The target is an RNA polymerase Rpb5 N-terminal domain-containing protein from Poaceae.

Target sequence: MNQFAPQQSSLAMDSGESSAASNAAHAAMAVDYAPEVAGCVSSMVDLGGAAGVESQRLFLARRTALEMLRDRGYSVPEDEIARTLPEFRAWWSETPEIERLSFSTTLASDESNKVRIVFCPPEPVKIAAIREVYVRIKEENLSCLILILQSKITARARESIKEMFKFKVDVFQVSFL

Starting minibinder sequence: MRFRVNLLTLDENGRERSYAASVDAESFEEVIRVIREELRRRRLRLREIAIDYEGRYRSVPID

The two are predicted to dock like this:
Amino acid sequence: MNQFAPQQSSLAMDSGESSAASNAAHAAMAVDYAPEVAGCVSSMVDLGGAAGVESQRLFLARRTALEMLRDRGYSVPEDEIARTLPEFRAWWSETPEIERLSFSTTLASDESNKVRIVFCPPEPVKIAAIREVYVRIKEENLSCLILILQSKITARARESIKEMFKFKVDVFQVSFL
Amino acid sequence: MRFRVNLLTLDENGRERSYAASVDAESFEEVIRVIREELRRRRLRLREIAIDYEGRYRSVPID
């Protein structure tokens, strides 16, 4: 028998609920001898504070944007939408660089129609930040940009978006997604 | 075996607390049991857990 199918099967991360029976009675019978190491937590690190709130906001906003793209007919891998908060945090905490949140895809019905999601850093968004986004995406032949802000944007920066980008730009605040 | 996990918990005040942890155990069931006991000692309730298996994190049902 498999050693319990290394675990896609019944403990499947799909849904399920009930846990398998345990072996507490067996352990009780071995009381007189120094217990072997039973399972233990060897380390536990708090990821909380401001970093925890930020990562939750980024997670929610990114998933909402991806769901919106899917609803608009863009090709979005289900794994990107199905990721849970703990899974996102594990992935994000390894290298918390804003560029990793970016995502590009095309309409399922028209591969020439491209969209990209771009997150801005937490600093206030001024014209220079908009120029940096433009330089980053200018060689990508986009039909639409989804720009997600973590902070305020100046009126001049907002105007520069209209002047700089030749395609639709949807601007969202991270906290509204 | 050593499992890496990421936890979403609630403290006594209903505030979210997230942790990265390592657990020495022989099965996912044992990981969950050990984590629940450790969280109880810290007065935390488990909301979600993602367990690293073969280099990827996957959520495991809790109940």
């Amino acid at each position: 028998m498999n050693q319990f199918a290394p675990q896609q099967s019944s403990l499947a991360m799909d849904s399920g609920e009930s846990s398998a029976a345990s072996n507490a009675a067996h352990a009780a019978m071995a009381v007189d001898y120094a217990p072997e190491v039973a399972g233990c937590v060897s380390s536990m690190v708090d990821l909380g504070g401001a970093a925890g709130v930020e990562s939750q906001r980024l997670f929610l906003a990114r998933r909402t944007a991806l769901e919106m793209l899917r609803d608009r007919g863009y090709s979005v891998p289900e794994d990107e939408i199905a990721r849970t908060l703990p899974e996102f945090r594990a992935w994000w905490s390894e290298t918390p660089e804003i560029e990793r949140l970016s995502f590009s895809t095309t309409l399922a019905s028209d591969e020439s129609n491209k969209v990209r999601i771009v997150f801005c850093p937490p600093e206030p968004v001024k014209i220079a930040a908009i120029r940096e986004v433009y330089v980053r995406i200018k060689e990508e032949n986009l039909s639409c940009l989804i720009l997600i802000l973590q902070s305020k944007i100046t009126a001049r920066a907002r105007e520069s978006i209209k002047e700089m980008f030749k395609f639709k730009v949807d601007v969202f605040q991270v906290s509204f997604l | 075996m050593r499992f890496r996990v990421n936890l979403l918990t609630l403290d006594e005040n209903g505030r979210e607390r997230s942790y990265a942890a390592s657990v020495d155990a022989e099965s996912f069931e044992e990981v969950i049991r050990v984590i629940r006991e450790e969280l109880r000692r810290r007065r935390l309730r488990l909301r979600e857990i993602a367990i690293d298996y073969e280099g990827r994190y996957r959520s495991v049902p809790i109940d």

All structures and binding outcomes here are computed predictions, not experimental measurements.

Once E48V is in the binder's sequence, predicted affinity is about the same. Position 48, on strand 3, rests against target P86 as either glutamate or valine, so this contact seems not to need a charge. The binder shifts, gaining some packing but losing hydrogen bonds from its S59. The starting design remains the incumbent.

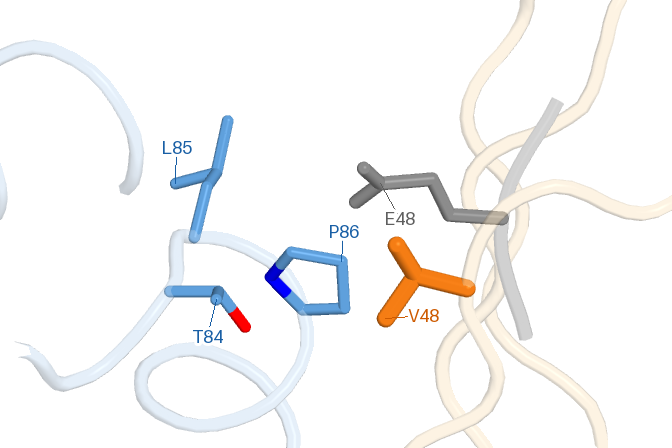
E48V beside target T84, L85 and P86, with the old side chain gray, the new one orange and target residues blue. Each close-up shows one of several predicted models, with close polar atoms joined by dashes; the text counts only contacts that most of the models share.

Modelled engagement of the target by the R58I+S59Y mutant wanes. Both positions lie on strand 4, where R58 grazes target E87 and S59 hydrogen-bonds to target T84 and E87. Tyrosine may be too bulky here, but the mutant cannot be placed reliably, and the two changes cannot be separated.

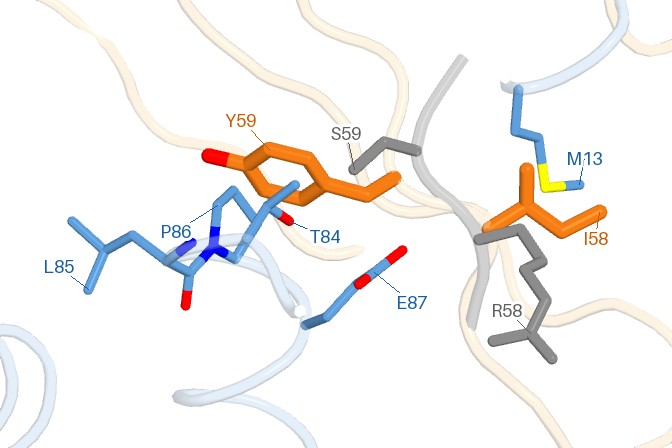
R58I+S59Y laid onto the earlier design's pose, near target T84, P86 and E87.

The N6V mutant should bind more tightly than the incumbent, and replaces it. On strand 1, valine covers target P86 and A90, as asparagine did. A nonpolar, strand-favoring side chain probably suits this nonpolar patch of helix better than an amide does.

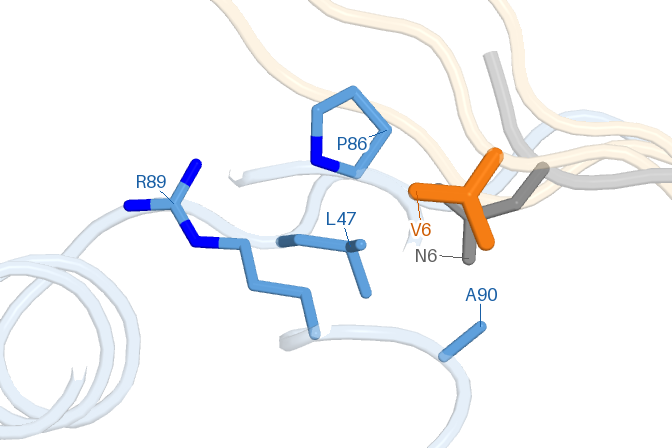
N6V with target L47, P86, R89 and A90.

For the L8Q mutant, predicted affinity declines sharply. Leucine on strand 1 only brushes target L85, P86 and R89, whereas glutamine lies against the first two and hydrogen-bonds to R89. These added contacts do not explain the loss, and leucine stays.

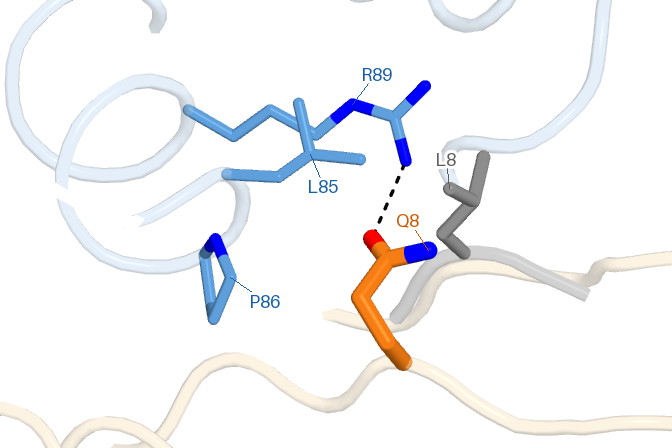
L8Q with target L85, P86 and R89.

In the A20L+D52A mutant, modelled recognition of the target is poorer. On strand 2, leucine keeps the backbone pairing with target V45 and the packing on L47, and also reaches target S93. Position 52, on strand 3, makes no lasting contact either way. The pose moves, and hydrogen bonds from binder S18 to target R89 and from binder S59 to target T84 disappear, perhaps outweighing the added packing.

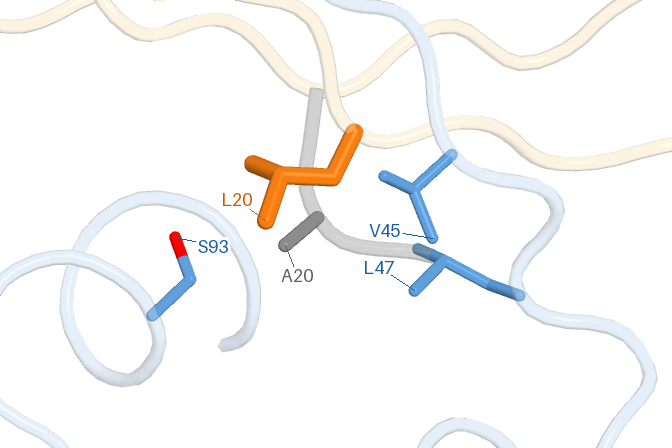
A20L with target V45, L47 and S93.

Predicted affinity after R4K+A20L+D52A+Y53H stands above that of the incumbent, and all four changes carry forward. L20 again reaches target S93, and three positions that had no stable contact now join in. K4 on strand 1 lies against target E94, A52 against target A90 and E94, and H53 on strand 3 makes a backbone hydrogen bond to E94.

The same two hydrogen bonds are lost as in the previous mutant, so the new hold on the end of the target helix plausibly compensates. Adding R4K+Y53H turns the result around, though we cannot credit either alone.

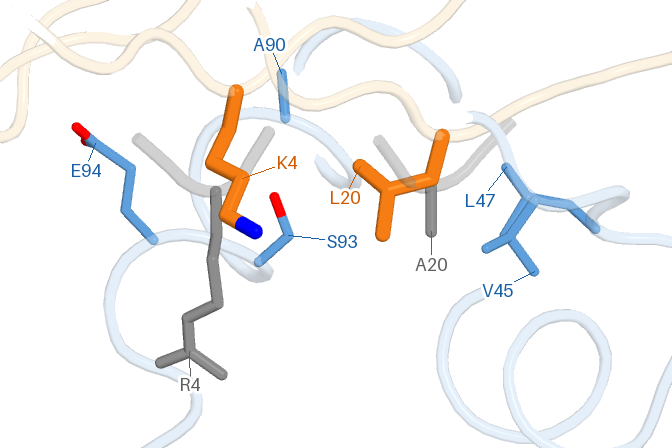
A20L and R4K with target L47, A90, S93 and E94.

With S18H+R58S in the sequence, affinity is expected to be lower. Histidine on strand 2 keeps serine's backbone pairing and packing with target L47, and position 58 has no stable contact before or after. The pose shifts, but the contacts offer no clear cause.

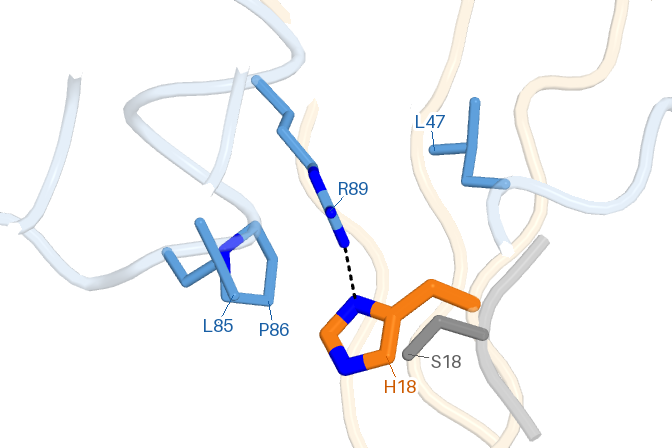
S18H with target L47, P86 and R89.

Computed engagement by the R2N mutant persists essentially unchanged. Arginine and asparagine both merely skim target S42 from the start of strand 1, suggesting that this position contributes little. The incumbent stays.

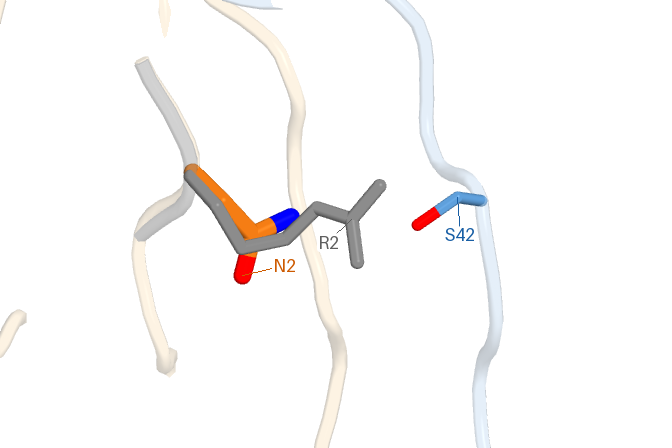
R2N near target S42, with the old binder laid onto the new pose.

The S18R+R42Y mutant should bind far less tightly than the incumbent. Arginine at 18 preserves the pairing with target L47 but brings a positive charge near target R89. On helix 1, tyrosine gives up the packing of R42 against target M44, and binder L7 loses M44 too. Repulsion, the uncovered methionine or both could be responsible.

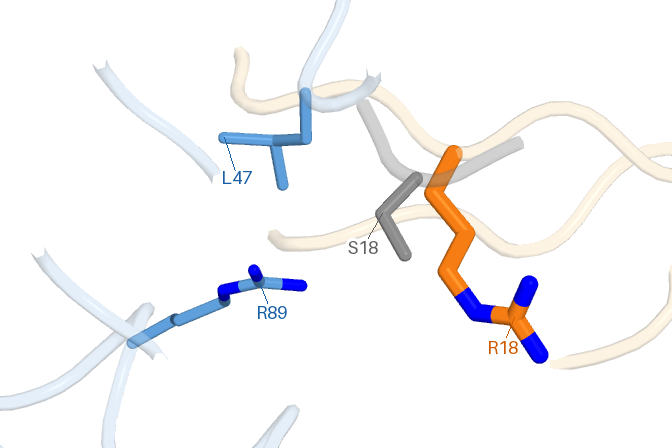
S18R with target L47 and R89.

For the Y19K+E26Y mutant, predicted affinity holds steady, and neither change is kept. Y19 on strand 2 spans target M44, V45 and D46; lysine retains M44 and forms a salt bridge with D46. In a binder loop, Y26 makes a new contact with target V37. These gains may offset the loss of the ring.

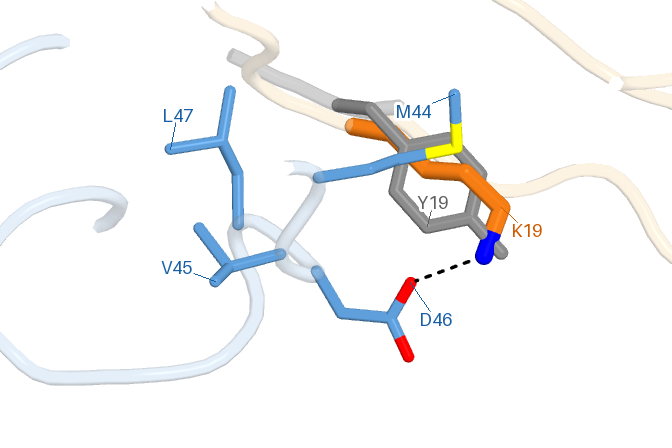
Y19K with target M44, V45 and D46.

In the S59T mutant, modelled recognition is better, making it the incumbent. Like serine, threonine hydrogen-bonds to target E87 and rests against it. Its branched side chain favors strands and may steady strand 4 while preserving the hydroxyl. As the pose adjusts, binder K4 reaches target S93 and binder V6 reaches target L47, while binder E48 leaves target P86.

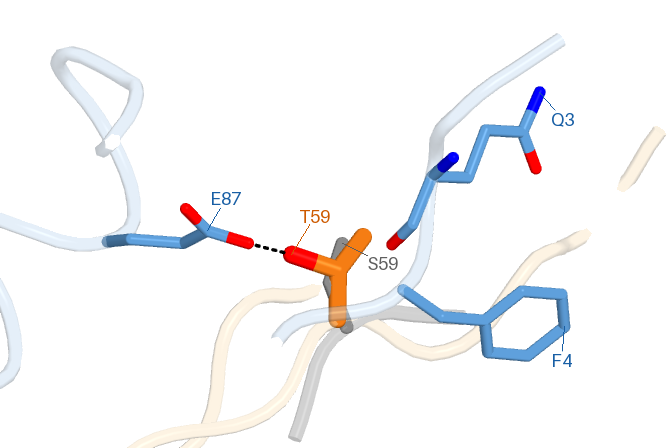
S59T near target Q3, F4 and E87, with the old binder laid onto the new pose.

Predicted affinity after R58I stands below that of the incumbent. Neither side chain holds onto the target, but the binder moves and its V6 loses target L47, so the effect may be indirect. This also cautions us against blaming the earlier paired losses solely on S59Y or S18H, since both mutants replaced R58 too.

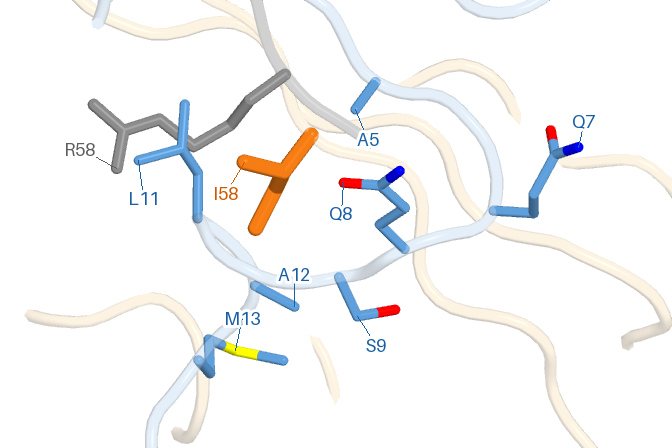
R58I near target Q7, Q8, L11, A12 and M13.

Once Y19R is in the sequence, predicted affinity is lower. Arginine keeps target M44 but loses V45 and D46, without the salt bridge that lysine formed. Binder V6 also loses target L47, and binder R42 loses M44. Positive charge alone apparently cannot replace the ring's coverage.

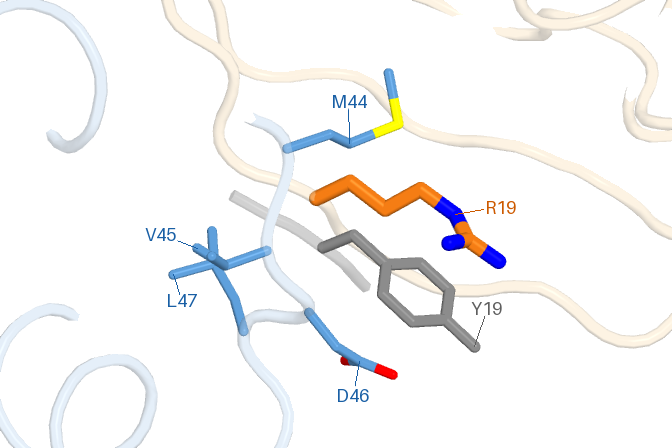
Y19R with target M44, V45 and D46.

Modelled engagement by the I35K mutant weakens. On helix 1, isoleucine only grazes target V41, and lysine only grazes target M44. However, binder S22 loses its backbone bonds to target S42, and binder L7 comes off M44. A charge at this hydrophobic position may disturb how the helix supports the pairing strand.

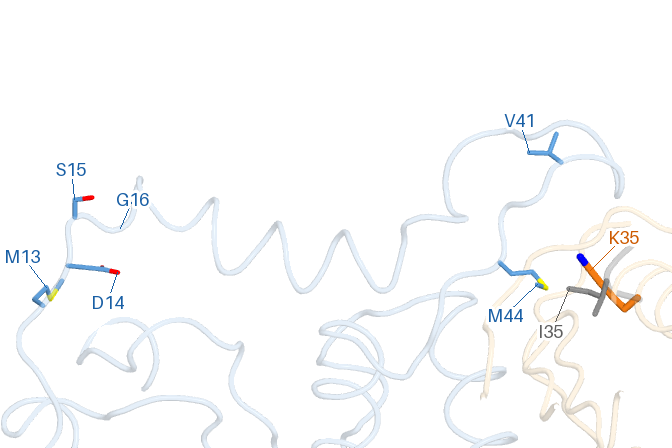
I35K near target M13, D14, V41 and M44.

The F28I mutant should bind much more weakly than the incumbent. Phenylalanine on helix 1 makes only glancing contact with target A12 and M13, and isoleucine has no stable partner. The binder shifts toward new polar contacts with target R89, while its K4 leaves target S93 and E94 and its V6 leaves target L47. The large ring may help maintain the binder's shape.

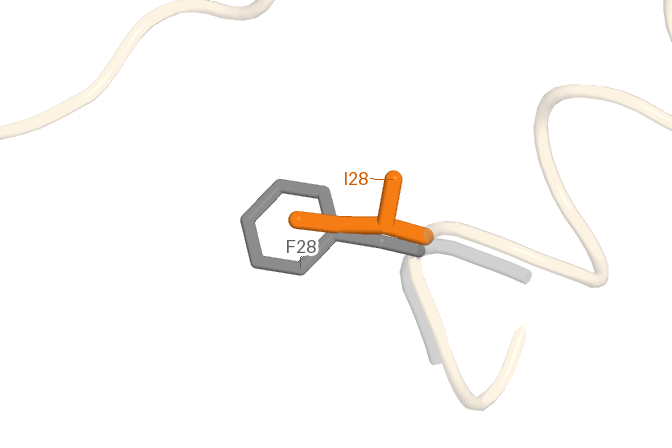
F28I, with the old binder laid onto the new pose and no target residue close enough to draw.

For the S18E+Y57V mutant, predicted affinity improves, and both changes enter the incumbent. Glutamate keeps the pairing with target L47 and adds packing and a salt bridge to target R89, a partner neither histidine nor arginine gained. On strand 4, valine keeps tyrosine's contacts with target E87 and W91 but gives up R83. Charge complementarity is an attractive explanation, though neither change is tested alone.

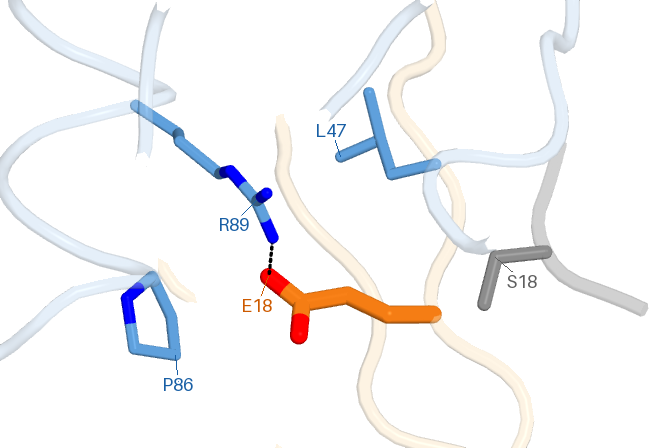
S18E with target L47, P86 and R89.

In the Y19F mutant, modelled recognition is intact. Phenylalanine covers target M44, V45 and D46 just as tyrosine does, so the hydroxyl appears dispensable. Binder H53 loses its backbone bond to target E94 without evident cost. The incumbent keeps tyrosine.

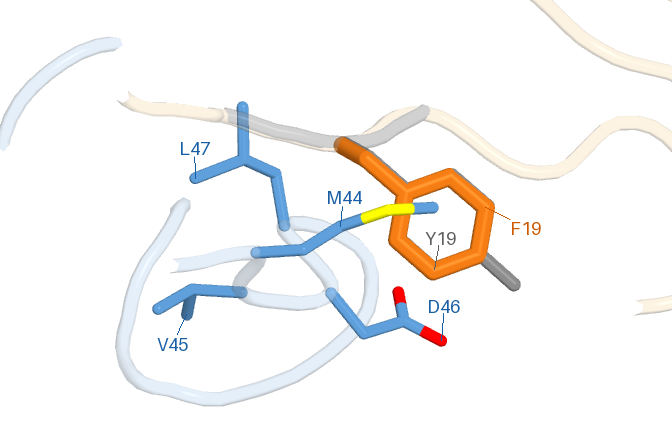
Y19F with target M44, V45 and D46.

Predicted affinity after L8Q+E37R stands level with that of the incumbent, which is retained. Glutamine loosens leucine's contact with target P86, while arginine on helix 1 gives position 37 a hydrogen bond to the backbone of target G39. L8Q was very costly earlier, so either E37R compensates or the intervening changes have made glutamine tolerable.

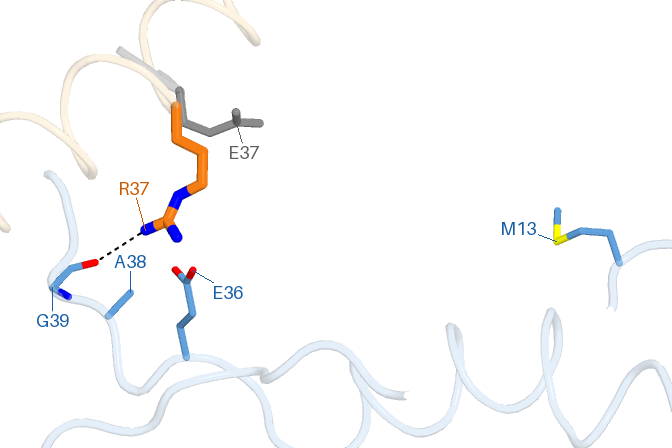
E37R near target E36, A38 and G39.

The best design overall carries R4K+N6V+S18E+A20L+D52A+Y53H+Y57V+S59T. It is predicted to bind far better than the starting design, with a confidently modelled interface.

Final sequence: MRFKVVLLTLDENGREREYLASVDAESFEEVIRVIREELRRRRLRLREIAIAHEGRVRTVPID

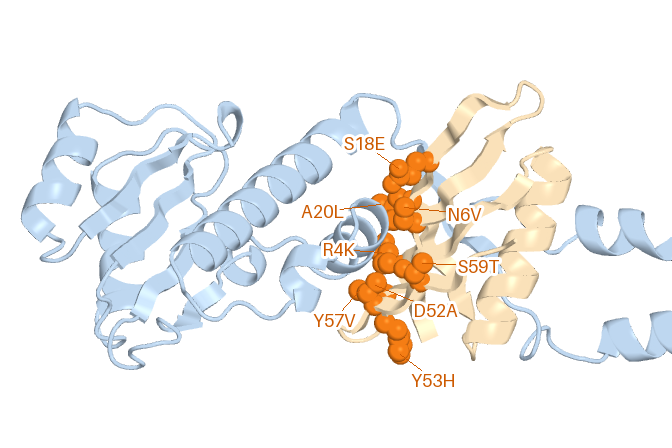
The final complex, with the target pale blue, the binder pale orange and side chains that differ from the start as orange spheres.

The predictions favor a binder that grips two target surfaces. The first is the stretch from C40 to L47, paired through the backbone of binder positions 18, 20, 22 and 24. Here the favored design has an acid at 18 facing target R89, R17 facing target D46, and leucine at 20 against target L47. An aromatic ring at 19 covers target M44 to D46, with binder L7, L39 and R42 also surrounding M44.

The second is the target helix from P86 to E94. It is best served by compact nonpolar side chains at binder positions 6, 50, 52 and 57, threonine at 59 for target E87, and K4 and the backbone of 53 to 55 around target E94. Several of these choices arrive in groups, so their individual worth is uncertain.

The predictions discourage arginine at 19 and, less certainly, histidine or arginine at 18, tyrosine at 42 or 59, and glutamine at 8 on its own. They also favor keeping binder F28, I35 and R58, whose replacement lowers predicted affinity even though they hardly contact the target.